The target is a MafI family immunity protein from Acinetobacter.

Target sequence: MNNILIESISIEKLKKLLNENSAHDLDIFEDVNSLVFKLDSISLETDLYEVLVYVCKIDVLSVNNLKIAYYKTIFDMDYNIIDDFFVTLMD

Starting nanobody (VHH), numbered sequentially along the chain: EVQLVESGGGLVQPGRSLTLSCAASGFTSSPNAMGWYRQAPGKQRELVAAIAGGGTIYADSVKGRFTISRDNAKNSIYLQMNSLRPEDTALYYCAAAEKNSLEEYWGQGTQVTVSS

Co-folded model of the target and the binder:
């Protein structure tokens, strides 16, 4: 089953990021309040960070159920967020 | 065997306070993250507060009213709930997660009912 703590923390961080940045700066041209967040995956990985990390990927969907971006958070084993990426899918 | 046991729920009037407790046992080491979730009838389970690493996270609906705390010596977390509202009525669950695992553990929940 998915780790709901990691999912919940990631979604709250994503909400904060969307509140603290203009949608235009993130290349989001829809109403931020209409976006839907859907868990894509949570995994344990070592490849990019040379230590074991949790990687959580959240899809960002428009009102038309179109994936327009994703948000990735990287957690260390103490559940601190050590990195994150908001990637808008422009094409 | 891993167990999480919640306590402290009850029936209270709006504007009053309650403290919830969650005691964790059976972990090979202290849980790295713990949190409180709630589920009202007909609604999805939602985060209330979590404590992990060096920080705390609160849902917007409870910020300024609820406080999560942790006693590592007792492997316990607490939720201080002040200025309770009828919309805080829910079954409150404790959750905990271990290092190096995707596994997450849940208690059976404690009912909080806020009603006049």
């Amino acid at each position: 089953m998915n780790n709901i703590l990691i999912e919940s923390i990631s979604i709250e961080k994503l909400k904060k990021l969307l509140n603290e940045n203009s949608a235009h700066d993130l290349d989001i041209f829809e109403d931020v309040n209409s976006l839907v967040f859907k868990l894509d995956s949570i995994s344990l990985e070592t490849d990019l960070y040379e230590v074991l990390v949790y990687v959580c990927k959240i899809d960002v969907l428009s009102v038309n159920n179109l994936k327009i971006a994703y948000y990735k958070t990287i957690f260390d084993m103490d559940y601190n967020i050590i990195d994150d990426f908001f990637v808008t899918l422009m094409d | 065997e891993v167990q999480l046991v919640e306590s402290g729920g009850g029936l209270v009037q709006p504007g009053r306070s309650l403290t919830l407790s969650c005691a964790a046992s059976g972990f090979t080491s202290s849980p790295n993250a713990m949190g409180w979730y709630r589920q009202a009838p007909g609604k999805q389970r939602e985060l209330v507060a979590a404590i992990a690493g060096g920080g705390t996270i609160y849902a917007d609906s409870v910020k300024g009213r609820f406080t999560i705390s942790r006693d590592n010596a007792k492997n316990s977390i607490y939720l201080q709930m002040n200025s309770l509202r009828p919309e805080d009525t829910a079954l409150y669950y404790c959750a905990a997660a271990e290092k190096n695992s995707l596994e997450e553990y849940w208690g059976q929940g404690t009912q909080v009912t806020v009603s006049s």

All structures and binding effects described here are computed predictions, not measurements.

## Design 1: E98H and L102V

What happens when the binder's CDR3 takes both E98H and L102V?

The pair is predicted to impair binding, so the starting design remains the parent. In the parent, the backbone of E98 hydrogen-bonds to target Y54 and Y79, while L102 rests against target L44 and Y54. The variant has no reliable modelled placement. Valine may fall short of leucine's partners, but the two substitutions cannot be judged separately.

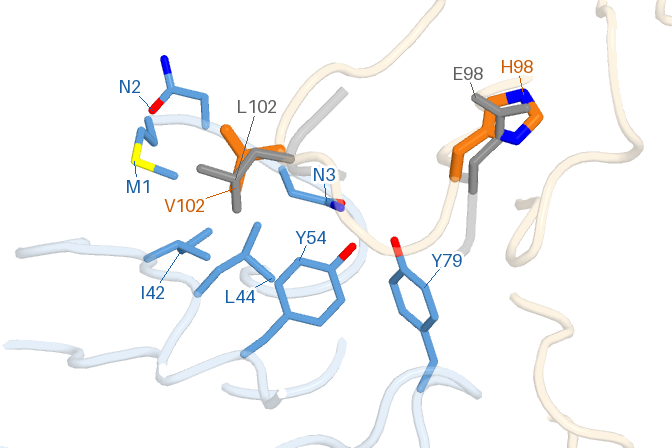
L102V and E98H near target L44, Y54 and Y79, with old side chains gray, new ones orange and target residues blue. Here and below, any dashes link polar atoms that lie close in one sampled model; only those that persist from model to model count as bonds in the text.

## Design 2: G54L and S101Y

How does the binder fare with G54L in CDR2 and S101Y in CDR3?

It underperforms in silico, and neither substitution is kept. Both original residues hydrogen-bond through their backbones, binder G54 to target N80 and binder S101 to target Y54. Larger side chains might disturb either loop, though the variant's structure is too uncertain to tell.

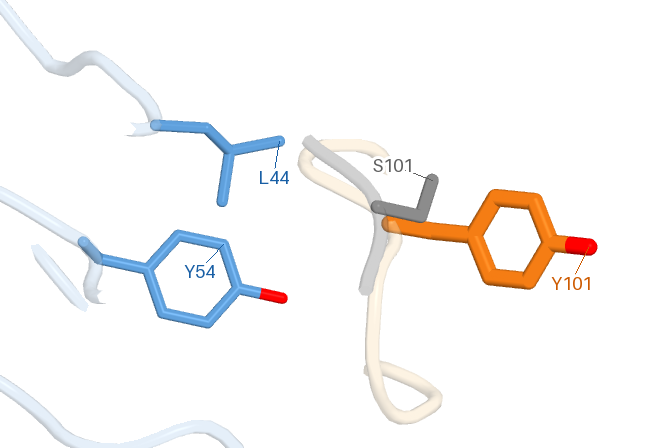
S101Y with target L44 and Y54.

## Design 3: A97V and L102M

What follows from two hydrophobic exchanges in CDR3, A97V and L102M?

They are predicted to stabilize the complex, and this design becomes the parent. Binder V97 keeps alanine's contact with target Y79 and adds N3 and L5. Binder M102 leaves target L44, retains Y54 and reaches M1, N3, I6 and Y79, with a backbone hydrogen bond to N3. Nearby, binder K99 trades contact with target M77 for a salt bridge to D78. Fuller packing against the target's N-terminus probably contributes, through either substitution or both.

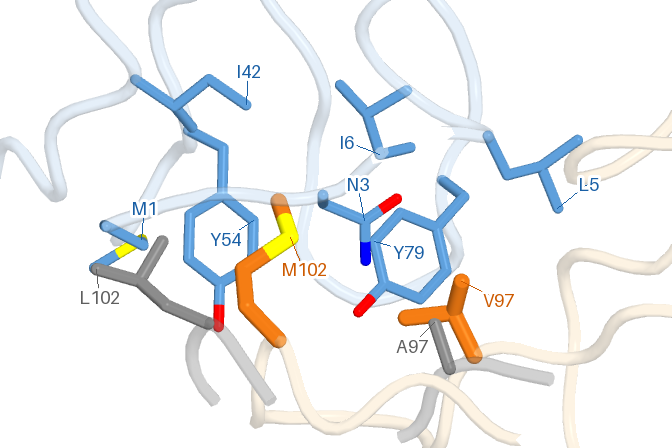
L102M and A97V among target M1, N3, L5, I6, Y54 and Y79.

## Design 4: G35I and M102T

What is the effect of combining G35I in CDR1 with M102T?

The combination is expected to hurt severely and is dropped. Binder G35 only grazes target L5, and isoleucine may need more room than that site offers. Threonine is also unlikely to span methionine's partners, from target M1 to Y79. With no dependable model of the complex, both explanations remain conjecture.

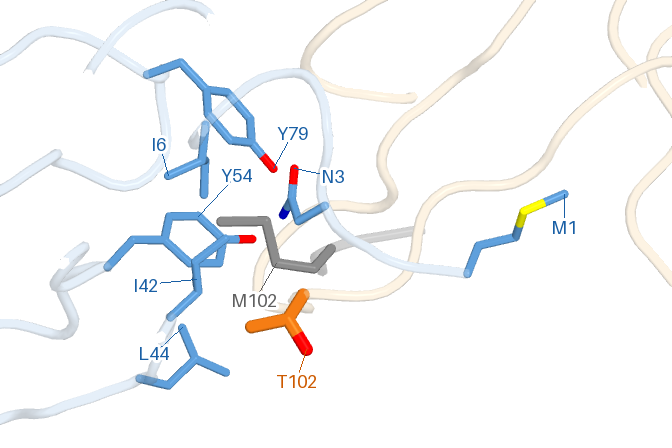
M102T near target M1, N3, I6, Y54 and Y79.

## Design 5: I57Y

What does the CDR2 substitution I57Y do?

Predicted binding is essentially unchanged, and the parent keeps I57. Isoleucine lies against target I9 and E12, whereas tyrosine lies against I9 and I81. The ring appears to exchange one contact for another of similar value.

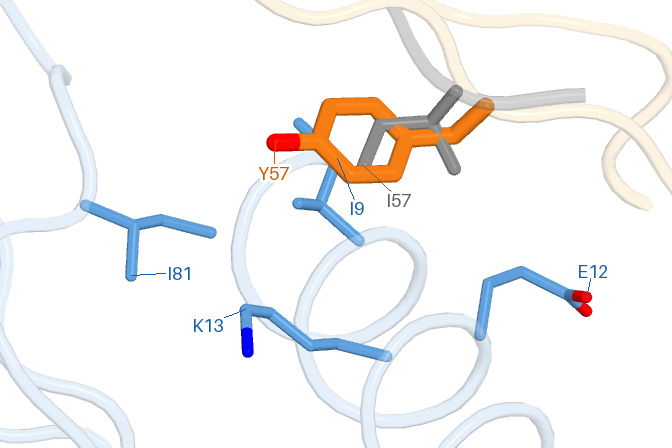
I57Y beside target I9, E12, K13 and I81.

## Design 6: K99L and M102F

How do K99L and M102F in CDR3 compare with the parent's residues?

They give a much poorer predicted binder, and the parent stands. Leucine cannot replace the salt bridge from binder K99 to target D78, and phenylalanine puts a rigid ring where methionine fits flexibly around target M1, Y54 and Y79. No trustworthy bound arrangement emerges, so the share of each is unknown.

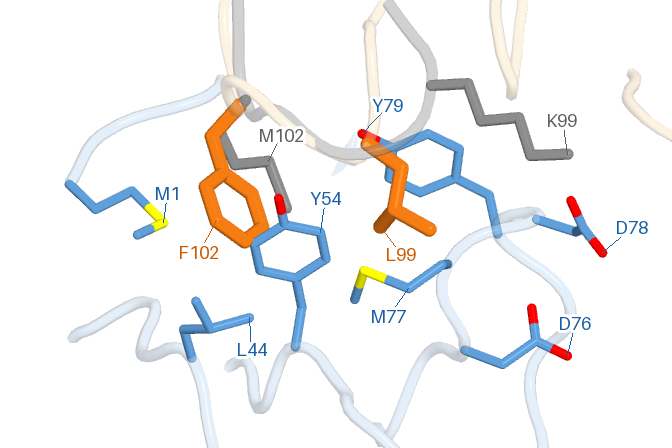
M102F and K99L laid onto the parent's pose, near target M1, Y54, D78 and Y79.

## Design 7: M102Y

What happens with M102Y alone?

It is predicted to destabilize the complex greatly, so M102 stays. Methionine touches target M1, N3, I6, Y54 and Y79, while the tyrosine variant cannot be placed with confidence. This parent seems to accommodate the exchange poorly, but the contacts do not show why.

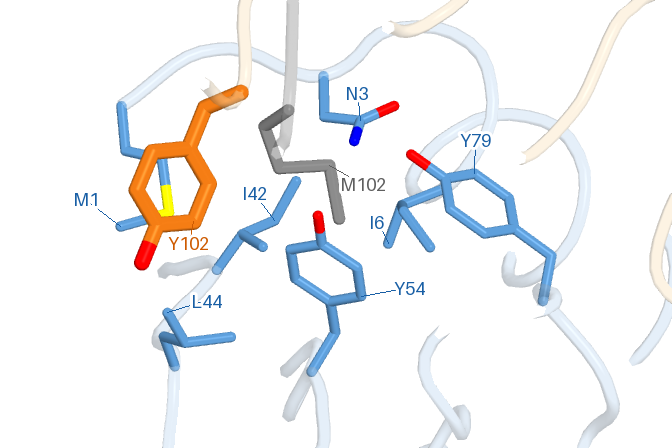
M102Y among target M1, N3, I6, Y54 and Y79.

## Design 8: N100L

How does N100L, a polar-to-hydrophobic exchange in CDR3, affect the complex?

It is predicted to impair binding and is not kept. Binder N100 only brushes target Y54, M77 and Y79. L100 makes a backbone hydrogen bond to target Y54, but its side chain gains no steady packing. Elsewhere, binder K99 gains contact with target M77, and binder E104 loses its hydrogen bond to the backbone of target L5. That loss, along with a poorly buried leucine, may outweigh the gains.

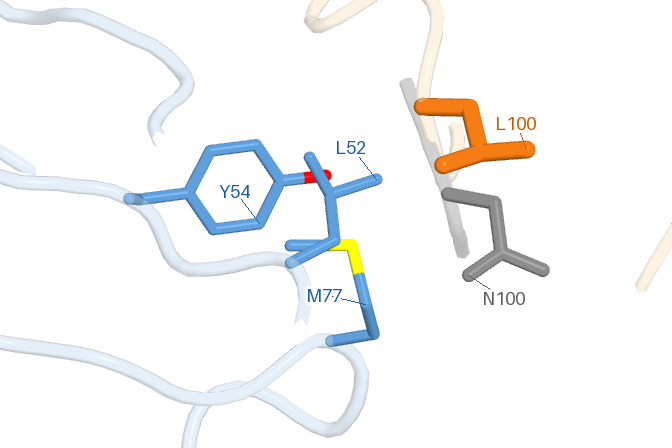
N100L with target L52, Y54 and M77.

## Design 9: A33L and M102D

What results from A33L in CDR1 together with M102D?

This design outperforms the parent in silico and replaces it. Binder A33 reaches only target Y79, but L33 also meets L5 and I6, bridging the helix and the loop. Binder D102 gives up target N3 and I6, stays against M1 and Y54, and hydrogen-bonds to Y54 and Y79, whose hydroxyls suit a carboxylate. The extra hydrophobic packing, the new hydrogen bonds or both could account for the gain.

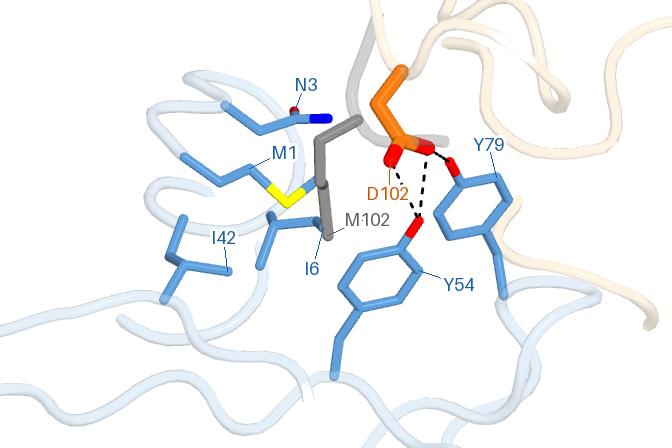
M102D near target M1, N3, I6, Y54 and Y79.

## Design 10: E104F

What does E104F, near the end of CDR3, do to the new parent?

It is expected to hurt considerably, and E104 is retained. The glutamate hydrogen-bonds to the backbone of target I4 and L5, at the start of a helix where free amide groups favor an acceptor. Phenylalanine touches both residues but cannot make those bonds. Losing this helix cap probably costs more than added contacts elsewhere return.

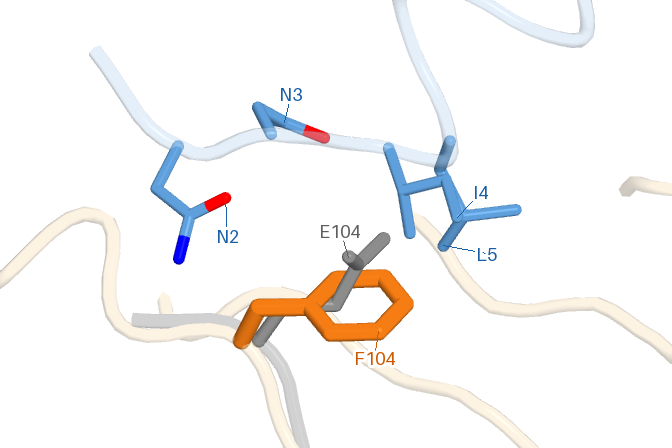
E104F beside target N2, N3, I4 and L5.

## Design 11: A52I and D102I

How does the binder respond to two isoleucines, A52I and D102I?

It becomes a far poorer predicted binder, and both are discarded. Binder I52 rests on target I9 and I81, where alanine made little contact, but binder I57 loses I9. Binder I102 still touches target M1 and Y54 and gains a backbone hydrogen bond to N3, yet lacks aspartate's bonds to Y54 and Y79. Those missing bonds or crowding in CDR2 may be responsible.

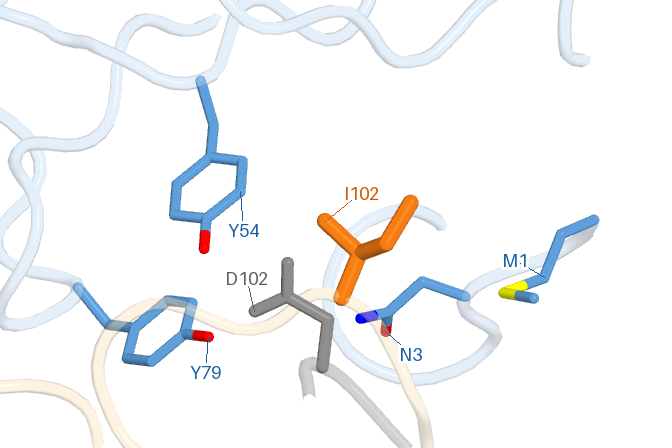
D102I with target M1, N3, Y54 and Y79.

## Design 12: G53D

What is the consequence of G53D in CDR2?

It is predicted to destabilize the complex strongly, leaving the parent in place. Binder G53 makes a backbone-to-backbone hydrogen bond with target Y79, and the variant has no well-defined bound position. Such a close approach may require glycine's small size or flexibility, and aspartate could also be repelled by target D78.

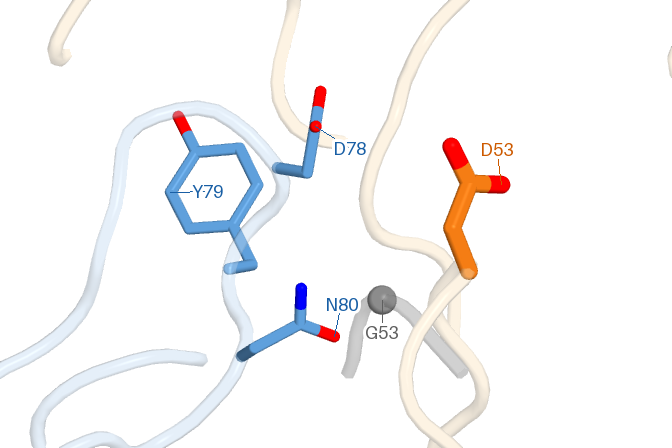
G53D beside target D78, Y79 and N80.

## Design 13: G55N

What about G55N, two positions along the same loop?

It is predicted to improve binding and is carried forward. Binder G55 has no consistent partner, whereas N55 lies against target I81 and hydrogen-bonds to its backbone. Binder A52 also gains contact with I81. The amide seems to add an anchor without sacrificing an existing one.

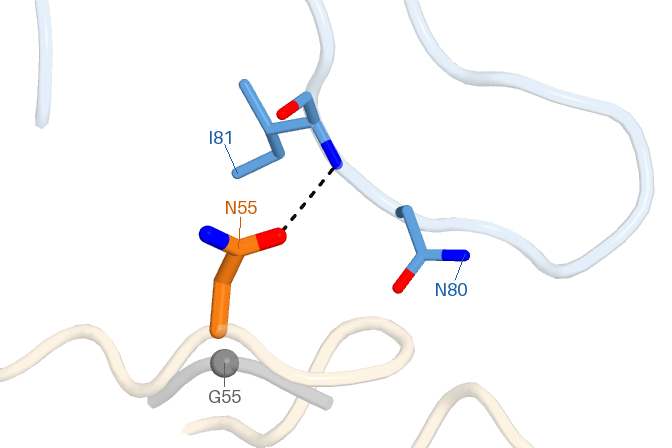
G55N with target N80 and I81.

## Design 14: G53E and N55P

How does CDR2 fare with G53E and N55P?

The design underperforms badly in silico and is set aside. Proline cannot reproduce the side-chain hydrogen bond from binder N55 to target I81. Glutamate adds bulk and negative charge where binder G53 meets the backbone of target Y79. Either could be costly, but no reliable complex is available to inspect.

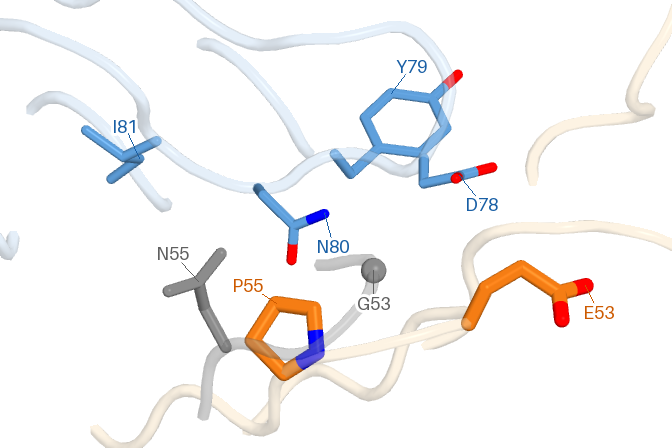
N55P and G53E along target D78, Y79, N80 and I81.

## Design 15: A50F

What does A50F, at the base of CDR2, do?

It is predicted to impair binding sharply, so A50 remains. Alanine's methyl group already reaches target I9, which suggests little space for a phenyl ring. The variant's placement is unresolved, so a clash is only an inference.

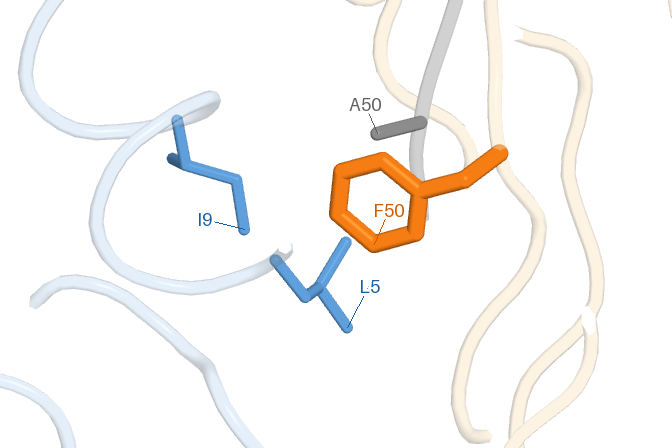
A50F near target L5 and I9.

## Design 16: L33A and A95V

What happens when the reversion L33A is paired with A95V?

The pair is expected to hurt greatly and is not adopted. Binder A33 keeps target Y79 but loses L5 and I6, while binder V95 touches only target L5, as alanine does. The backbone bond of binder G53 also shifts from target Y79 to D78. This fits a bridging role for L33, although V95 may share the blame.

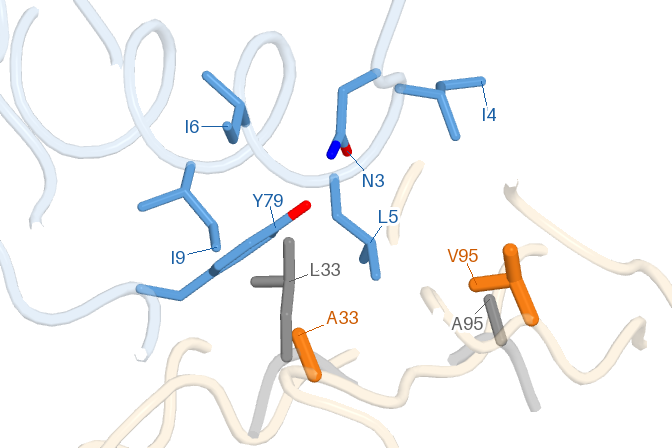
L33A and A95V among target L5, I6, I9 and Y79.

## Design 17: D102Y

How does D102Y perform in the current parent?

It yields a better predicted binder, which becomes the parent. Binder D102 touches target M1 and hydrogen-bonds to Y54 and Y79. Y102 gives up those bonds, fits against target M1, N3, I6, Y54 and Y79, and hydrogen-bonds to the backbone of M1. Broad packing with a polar anchor plausibly explains the gain.

Tyrosine here is strongly disfavored in design 7, which lacks binder L33 and N55 and is compared with methionine. Its value therefore seems to depend on the rest of the binder.

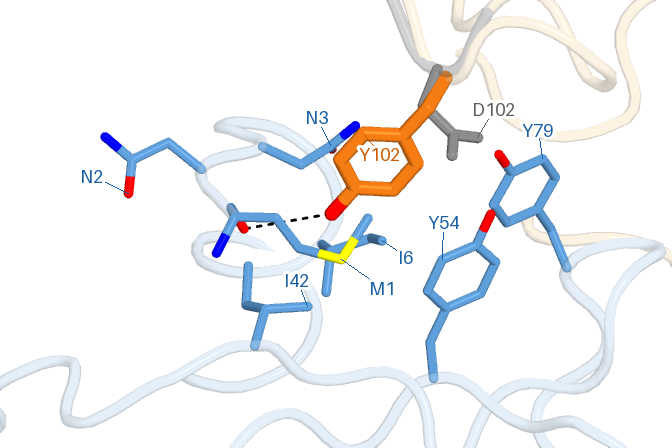
D102Y among target M1, N3, I6, Y54 and Y79.

## Design 18: G35A

What does adding a methyl group through G35A change?

The design performs about the same in silico, and G35 stays. Binder A35 makes firmer contact with target L5 than glycine does, and binder V97 reaches L5 too. However, binder E104 loses its hydrogen bond to that residue's backbone, so the changes may cancel.

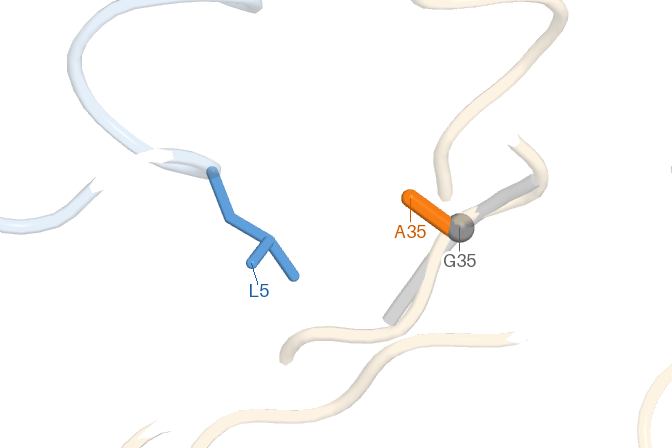
G35A beside target L5.

## Design 19: G35R

What does G35R do at the same position?

It is predicted to destabilize the complex severely and is rejected. The variant has no convincing bound arrangement. The space between binder G35 and target L5 apparently admits a methyl group, but a long, charged side chain probably suits neither its size nor its hydrophobic character.

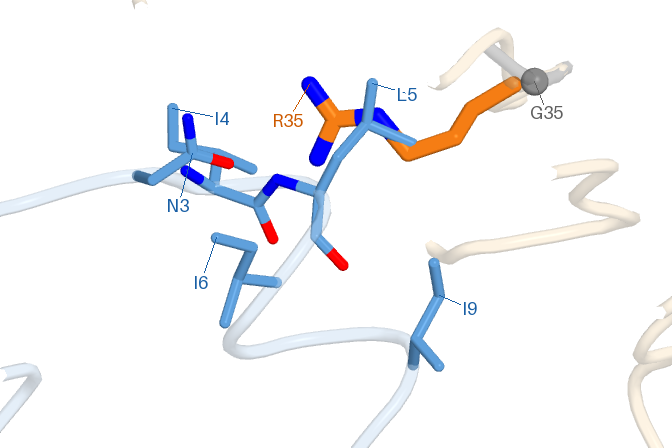
G35R laid onto the parent's pose, near target I4, L5, I6 and I9.

## What this target wants from a binder

The best design overall is design 17, a far better predicted binder than the start, with a confidently modelled interface. It carries A33L, G55N, A97V and L102Y.

Final sequence: EVQLVESGGGLVQPGRSLTLSCAASGFTSSPNLMGWYRQAPGKQRELVAAIAGGNTIYADSVKGRFTISRDNAKNSIYLQMNSLRPEDTALYYCAAVEKNSYEEYWGQGTQVTVSS

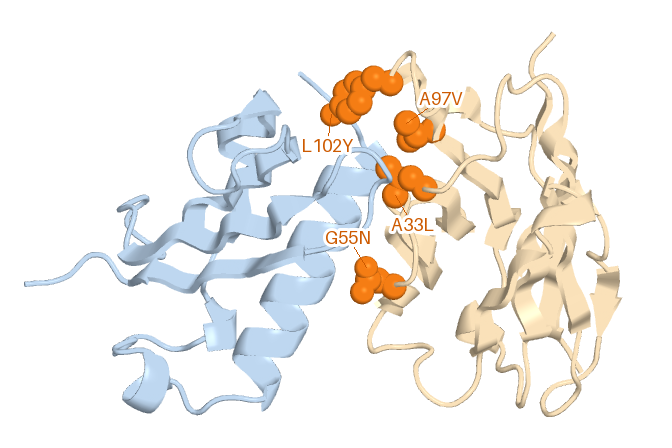
The final complex, with the target pale blue, the binder pale orange and side chains that differ from the start as orange spheres.

The predictions favor hydrophobic coverage of the target's N-terminal helix and Y79. Binder L33 links the two and V97 rests on target Y79, though neither substitution is tested alone. Framework residues Y37, L47 and W106, never varied, cover target I4, L5, S8 and I9. At binder position 102, tyrosine offers wide packing and a hydrogen bond, but is favored only in the background containing L33 and N55.

The favored polar groups have specific partners. Binder E104 caps the helix at target I4 and L5, and binder N55 bonds to the backbone of target I81. Binder K99 pairs with target D78, although its contribution is not isolated.

Where the chains come close, the predictions favor small binder residues: glycine at 53, alanine at 50, and glycine or alanine at 35. They argue against bulk or charge at these sites, and against replacing binder E104 or N100 with hydrophobic side chains.